# Nanobody substitutions against a Leptolyngbya PAS domain-containing protein

The binder covers a mixed surface on its target, a PAS domain-containing protein from an unclassified Leptolyngbya. A helix and nearby strands present nonpolar side chains, while the surrounding loops supply charged ones.

Target sequence: MMRIFAFLERDAILQQLIEGVIVTDVKGRITFVNDAASRLHGVAKLDVLPEDYSEMYHLYTEEGHPYPAAELPLSRAVLKDEVVKEARWRIRRSDGTEILVEGNARPVYDEQGRKIAAVLTLRAL

Starting nanobody (VHH) sequence: QVQLVESGGGVVQPGRSLRLSCAASGSISNILAMGWYRQAPGKQRELVASILLIVDRINYADSVKGRFTISRDNSKNTMYLQMNSLKPEDTAVYYCYALKLYSDGGYGIILADYWGQGTQVTVSS

Computed backbone of the complex, before any changes:
């Protein structure tokens, strides 16, 4: 059985954080979005693949351009095995508000060195 | 499997200090978050302090801010909770908690929680 927070209690530690957390599988499919990340984006869509991140989560560069999906911190972590720290981008939410966020992304490896996931954390600035 | 062993609980007078330790052993790779929960008699378990390890983000419950400090010694795989200026309302069983990310054996992931057995802290006035 795959247990991706669908089974976890509402008091699970990740749901109680003020930091936004998004987790993907090895292909970059979004499998978990905590409450903070959902509030920051105004959406919590699962099963989104890297090519669709920017459109589905409404992501823009600091300069206000649509963020190229392949260059997003989470895309770089899952597809290019990069550790991305303190990256900044904008989120435009459906209610018309826009926020600037700072985030970190990295791949996650098992004990044999195989990539098994990627994690993004973010907070509003 | 992760094993968490707490120590350092006891009976103390108000205004005094205690330091709790949580030693982690076993398969400890890919722990995303660790923290301390407490449960007083007749109350729900509540998060006291946490570390989101991928960014070293520490969070505290409002009731303990300025009095409690969470920390880690990575060389010993041990997390600590320094509890200063203890009050009778801090009386509870304190539990160490860890959240670990696993592969499900395919492309998916599993987030699993682990709990220590708890250590009693009693602040008697």
């Amino acid at each position: 059985m795959m247990r991706i927070f669908a089974f976890l209690e509402r008091d699970a530690i990740l749901q109680q954080l003020i930091e936004g957390v998004i987790v993907t599988d090895v292909k970059g499919r979004i499998t978990f979005v905590n409450d903070a990340a959902s509030r920051l984006h105004g959406v919590a869509k699962l099963d989104v693949l890297p090519e669709d991140y920017s459109e589905m989560y409404h992501l823009y560069t600091e300069e206000g351009h649509p963020y190229p999906a392949a260059e997003l911190p989470l895309s770089r972590a899952v597809l290019k095995d990069e550790v991305v720290k303190e990256a900044r981008w904008r989120i435009r939410r459906s209610d018309g508000t826009e926020i600037l966020v700072e985030g970190n992304a990295r791949p996650v490896y098992d004990e044999q060195g195989r990539k098994i996931a990627a994690v993004l954390t973010l907070r509003a600035l | 499997q992760v094993q968490l062993v707490e120590s350092g609980g006891g009976v103390v007078q108000p205004g005094r200090s205690l330091r709790l330790s949580c030693a982690a052993s076993g398969s400890i790779s890919n722990i995303l978050a660790m923290g301390w929960y407490r449960q007083a008699p007749g109350k729900q378990r509540e998060l006291v302090a946490s570390i989101l390890l991928i960014v070293d983000r520490i969070n505290y419950a409002d009731s303990v801010k300025g009095r409690f400090t969470i920390s880690r010694d990575n060389s010993k795989n041990t997390m600590y909770l320094q509890m200063n200026s203890l009050k009778p309302e801090d009386t509870a069983v304190y539990y160490c908690y860890a959240l670990k990310l696993y592969s499900d054996g395919g492309y998916g992931i599993i987030l699993a929680d682990y709990w220590g057995q708890g250590t009693q802290v009693t602040v008697s006035s």

All structures and binding outcomes here are computational predictions, and none has been measured. Numbering is sequential along each chain and follows no antibody scheme. Each step is made on the current lead, the best design so far, and compared with it.

## CDR1 and the target loop beside it

The first step, N30S, gives a predicted gain in affinity. Binder N30 rests against target V108 and hydrogen bonds to the backbone of Y109, whereas serine only grazes these residues and I116. Nearby, the backbones of binder I28 and S29 gain hydrogen bonds to target E111, and S27 trades its hydrogen bond to that glutamate for packing. The smaller side chain may let CDR1 settle more closely around E111. N30S is carried forward.

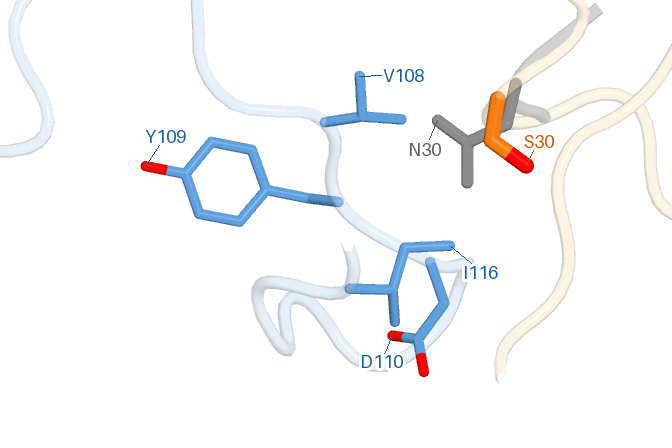
Binder N30S near target V108, Y109, D110 and I116, with the old side chain gray, the new one orange and target residues blue. Throughout, dashed lines are the polar contacts of just the one model drawn; some don't hold up in repeat predictions, and the text doesn't count them.

As a result of S27Y, predicted affinity is neither gained nor lost. Tyrosine lies against target E111 as serine does, so the ring finds no new partner. Elsewhere, binder I109 loses target D25, and binder A112 loses target M2. The current lead keeps S27.

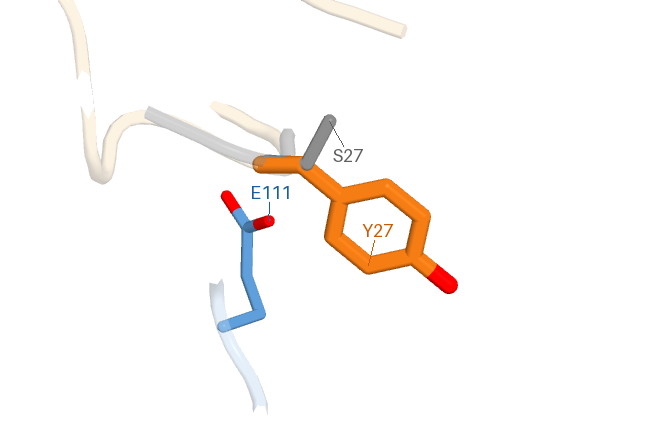
Binder S27Y beside target E111.

## The helix and the neighboring strands

Together, S50T and L52S in CDR2 and I109L in CDR3 are predicted to strongly disfavor binding. In the current lead, S50 touches target I13, L52 sits among target L17, E19, V21 and T121, and I109 meets target V23, D25 and T31. The variant cannot be placed reliably on the target. Losing the broad leucine contact at 52 is a plausible cause, but the three effects cannot be separated. None of the substitutions is kept.

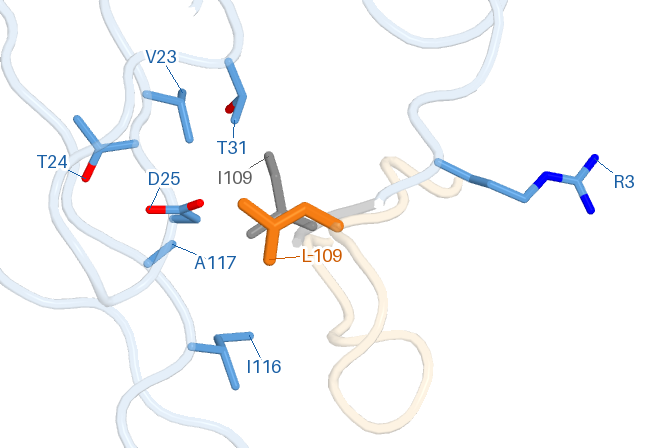
Binder I109L with target residues including V23, D25, T31 and A117.

G35M in CDR1 is expected to lower affinity sharply. Glycine only brushes target I13. Methionine reaches target L17, and binder Y37 gains a hydrogen bond to target Q16, but binder A33 and L47 both lose I13, and L47 also loses Q16. The added bulk seems to unseat the helix, and G35 stays.

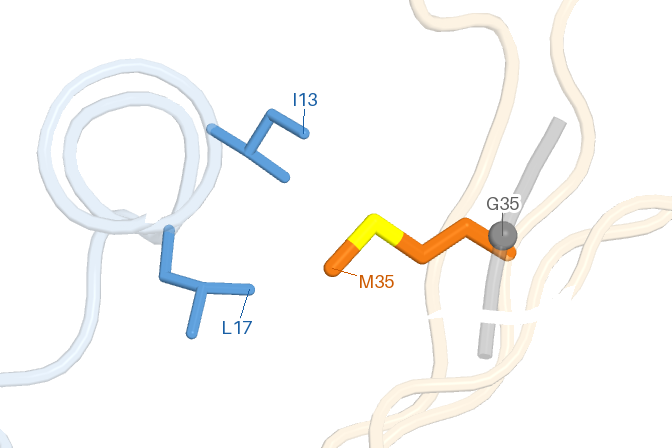
Binder G35M with target I13 and L17.

## The target's N-terminus and helix

Y114W in CDR3 is probably indistinguishable from the current lead in modelled affinity. Tyrosine skims target M1 and M2, while the larger tryptophan packs against M2. This extra contact at the end of the chain appears to be worth little, and the substitution is not kept.

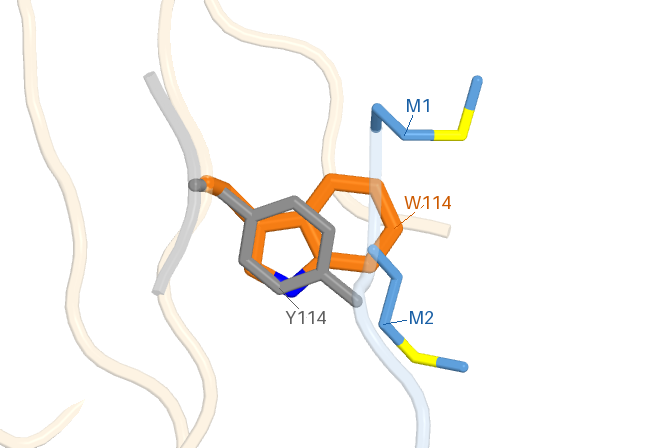
Binder Y114W with target M1 and M2.

Swapping in G35D is predicted to leave a much weaker binder. Aspartate, like glycine, hardly meets target I13, yet binder A33, L47 and S50 all lose their hold on that residue. Binder Y37 picks up I13 and the L111 backbone bonds to target R10, without making up the loss. A carboxylate is probably costly to bury in this nonpolar spot, so glycine remains.

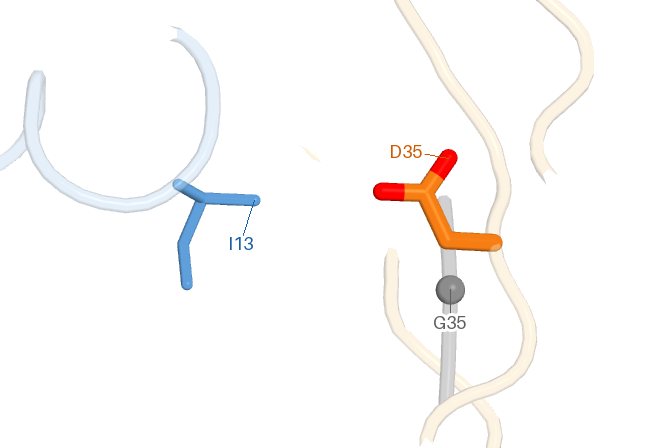
Binder G35D beside target I13.

## CDR2 and CDR3 on the strands

V55H in CDR2 comes out at parity in predicted affinity. Histidine keeps valine's packing against target N104 and T121 and adds a hydrogen bond to T121. Binder N59 gains contacts with target L17 and the I18 backbone, while binder A112 and D113 let go of target M2 and R3. Gains and losses may cancel, and V55 stays.

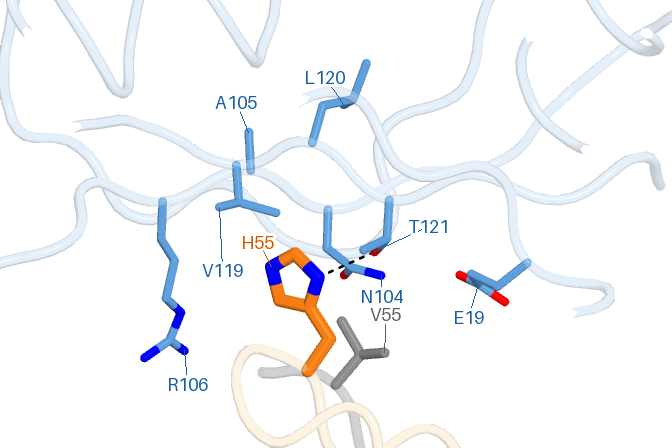
Binder V55H with target residues including E19, N104, R106 and T121.

As a result of I109V, the binder gains predicted affinity. Valine, one carbon shorter, keeps target D25 and T31 and exchanges V23 for A117. Binder L101 gives up A117, but L32 gains target L14, and Y107 forms a backbone-to-backbone hydrogen bond with target V26. Trimming the side chain may allow CDR3 to lie closer to the target. I109V joins the current lead.

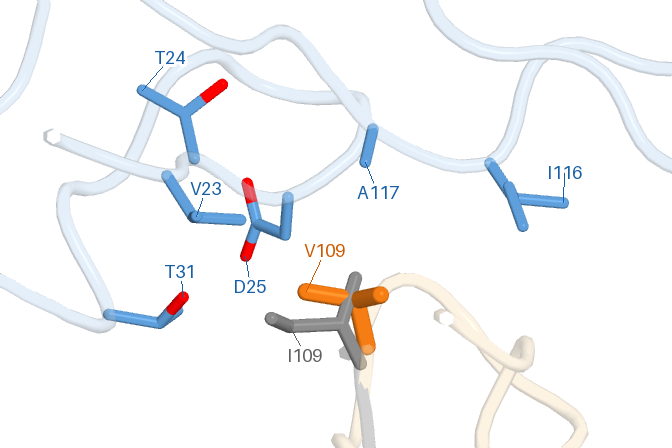
Binder I109V with target residues including V23, D25, T31 and A117.

## The helix and its flanking charges

The combination of A33I in CDR1, I58P in CDR2 and L111R in CDR3 is predicted to favor binding. Alanine at 33 reaches only target I13, whereas isoleucine spans I13, L14 and L17. Arginine at 111 retains leucine's contact with target F32 and adds a salt bridge to D11 and a backbone hydrogen bond to R10. Position 58 has no lasting contact before or after. Binder W115 gains target L8, while V55 loses target T121 and L99 loses target I13. Fuller nonpolar packing and charge pairing could both help, though neither is isolated. All three substitutions are carried forward.

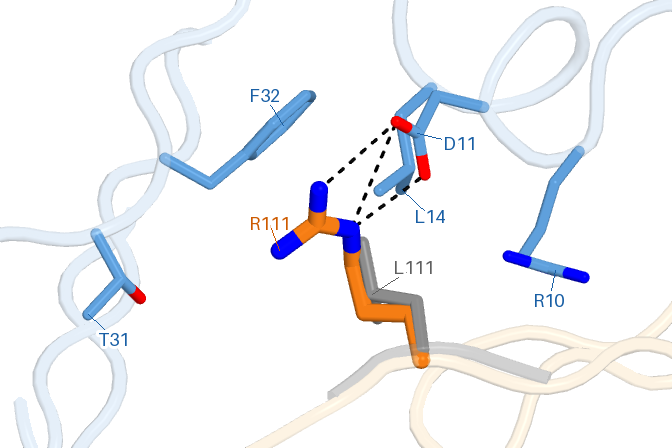
Binder L111R with target R10, D11, L14, T31 and F32.

V55E is expected to leave affinity intact. Valine packs against target N104, while glutamate hydrogen bonds to N104 and T121. It also brings a negative charge near target E19, which loses its contact with binder L52. Repulsion may offset the new bonds, and the current lead is unchanged.

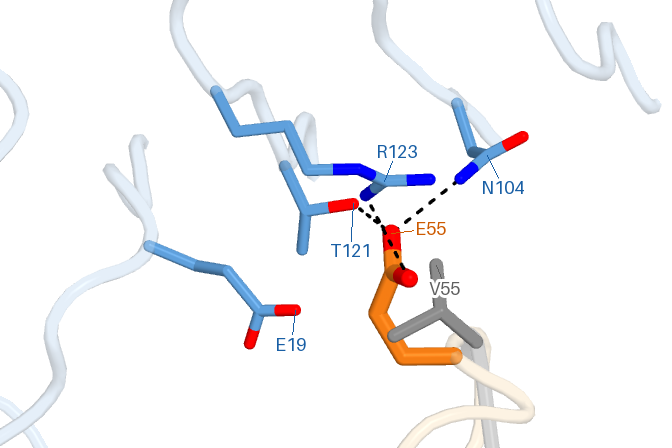
Binder V55E with target E19, N104, T121 and R123.

## The base and tip of CDR3

Y97A is probably looser than the current lead in computed binding. Tyrosine packs against target I13 and hydrogen bonds to the R10 backbone; alanine keeps only the packing. Neighboring contacts shift too: binder I33 and L47 lose I13 as L99 regains it, and L32 moves from target L14 to V108. The tyrosine seems to help position the helix, and it is retained.

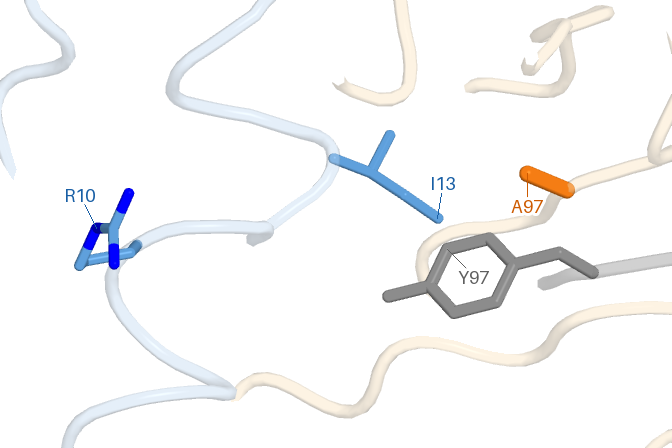
Binder Y97A with target R10 and I13.

Swapping in Y97K, S103Y and Y107F is predicted to leave a weaker binder. Lysine at 97 loses the bond to target R10 and scarcely reaches I13. Tyrosine at 103 meets target I116, as serine does. Phenylalanine at 107 loses the packing against target V26 and K27 and the backbone bond to V26. Binder V109 and W115 also lose target T31 and L8, respectively. Either 97 or 107 could account for the decline, and the set is dropped.

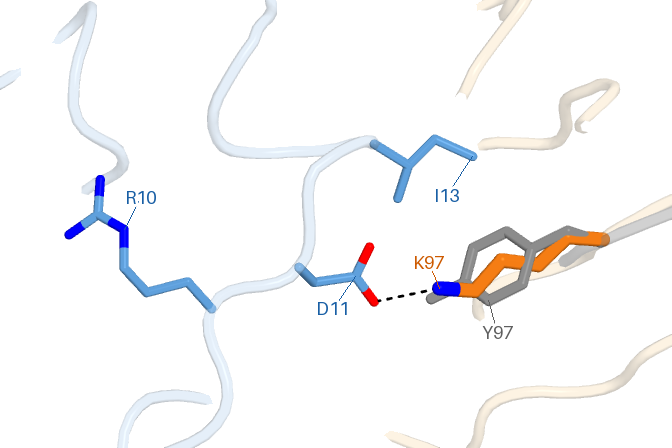
Binder Y97K with target R10, D11 and I13.

## CDR1, the nonpolar center and the charged rim

L32H in CDR1 is predicted to strongly disfavor binding. Leucine bridges target L14 on the helix and V119 on a strand, and with histidine no dependable model of the complex emerges. There are no new contacts to inspect, but a polar ring probably suits this nonpolar groove poorly. L32 stays.

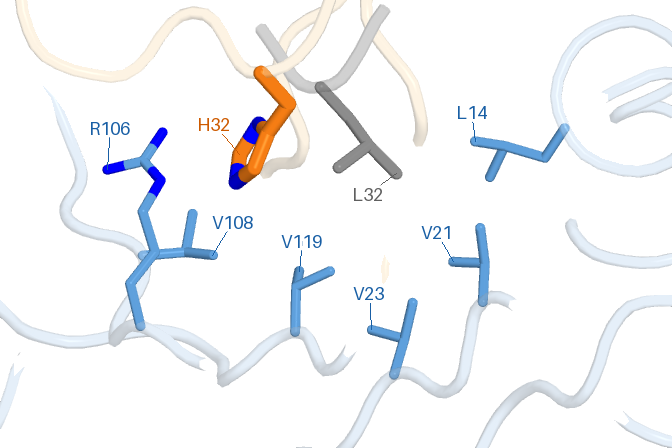
Binder L32H with target residues including L14, V21, V108 and V119.

S27H, S29A and R111E together are expected to leave affinity about where it is. Histidine at 27 keeps serine's packing against target E111. Alanine at 29 keeps its backbone bond to that residue but loses the side-chain bonds to it and to the target Y109 backbone. At the binder's own position 111, glutamate gives up arginine's contacts with target D11 and F32 and the backbone bond to R10, forming a salt bridge with R10 instead. Binder W115 loses target L8. With opposite charges side by side, this target loop may accept either sign. The current lead is unchanged.

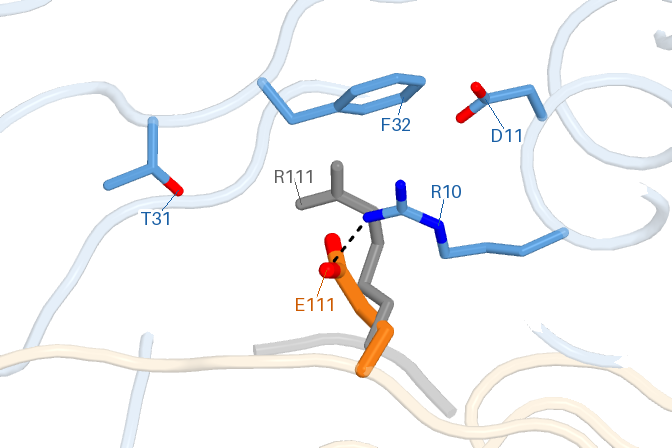
Binder R111E with target R10, D11, T31 and F32.

G35R brings a large predicted loss of affinity. Arginine packs against target I13, which glycine only grazes, but binder I33 loses I13 and L14, and L32 loses L14. As with methionine and aspartate, a side chain here appears to disrupt its neighbors' grip on the helix. The substitution is discarded.

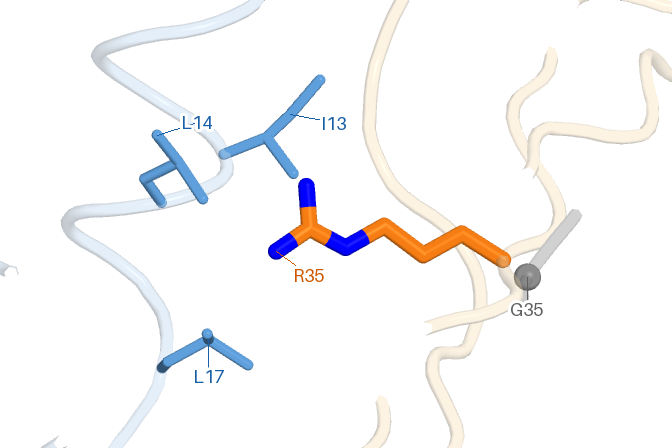
Binder G35R with target I13, L14 and L17.

## The whole interface

The best design carries N30S, A33I, I58P, I109V and L111R. Its interface is modelled with confidence, and its predicted binding is far better than that of the starting nanobody.

Final sequence: QVQLVESGGGVVQPGRSLRLSCAASGSISSILIMGWYRQAPGKQRELVASILLIVDRPNYADSVKGRFTISRDNSKNTMYLQMNSLKPEDTAVYYCYALKLYSDGGYGVIRADYWGQGTQVTVSS

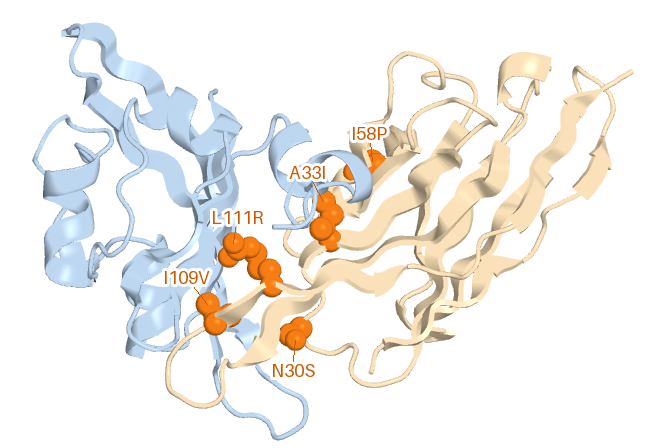
The final complex, with the target pale blue, the binder pale orange and side chains that differ from the start as orange spheres.

The predictions favor a nonpolar cradle for target I13, L14 and L17, built from binder L32, I33, Y37, L47 and Y97, with Y97 also bonding to the target R10 backbone. Position 35 is best left as glycine, since all three replacements fare far worse. Histidine at 32 and loss of the tyrosine at 97 are also disfavored, as is the combination of S50T, L52S and I109L.

Around this center, the predictions favor modest side chains, serine at 30 and valine at 109, which accompany backbone hydrogen bonds from CDR1 to target E111 and from binder Y107 to target V26. A charged residue at binder 111 can pair with target D11 or R10, although it is only tested alongside other substitutions. Binder positions 27, 55 and 114 tolerate the replacements tried, but extra bulk or hydrogen bonds there bring no predicted gain.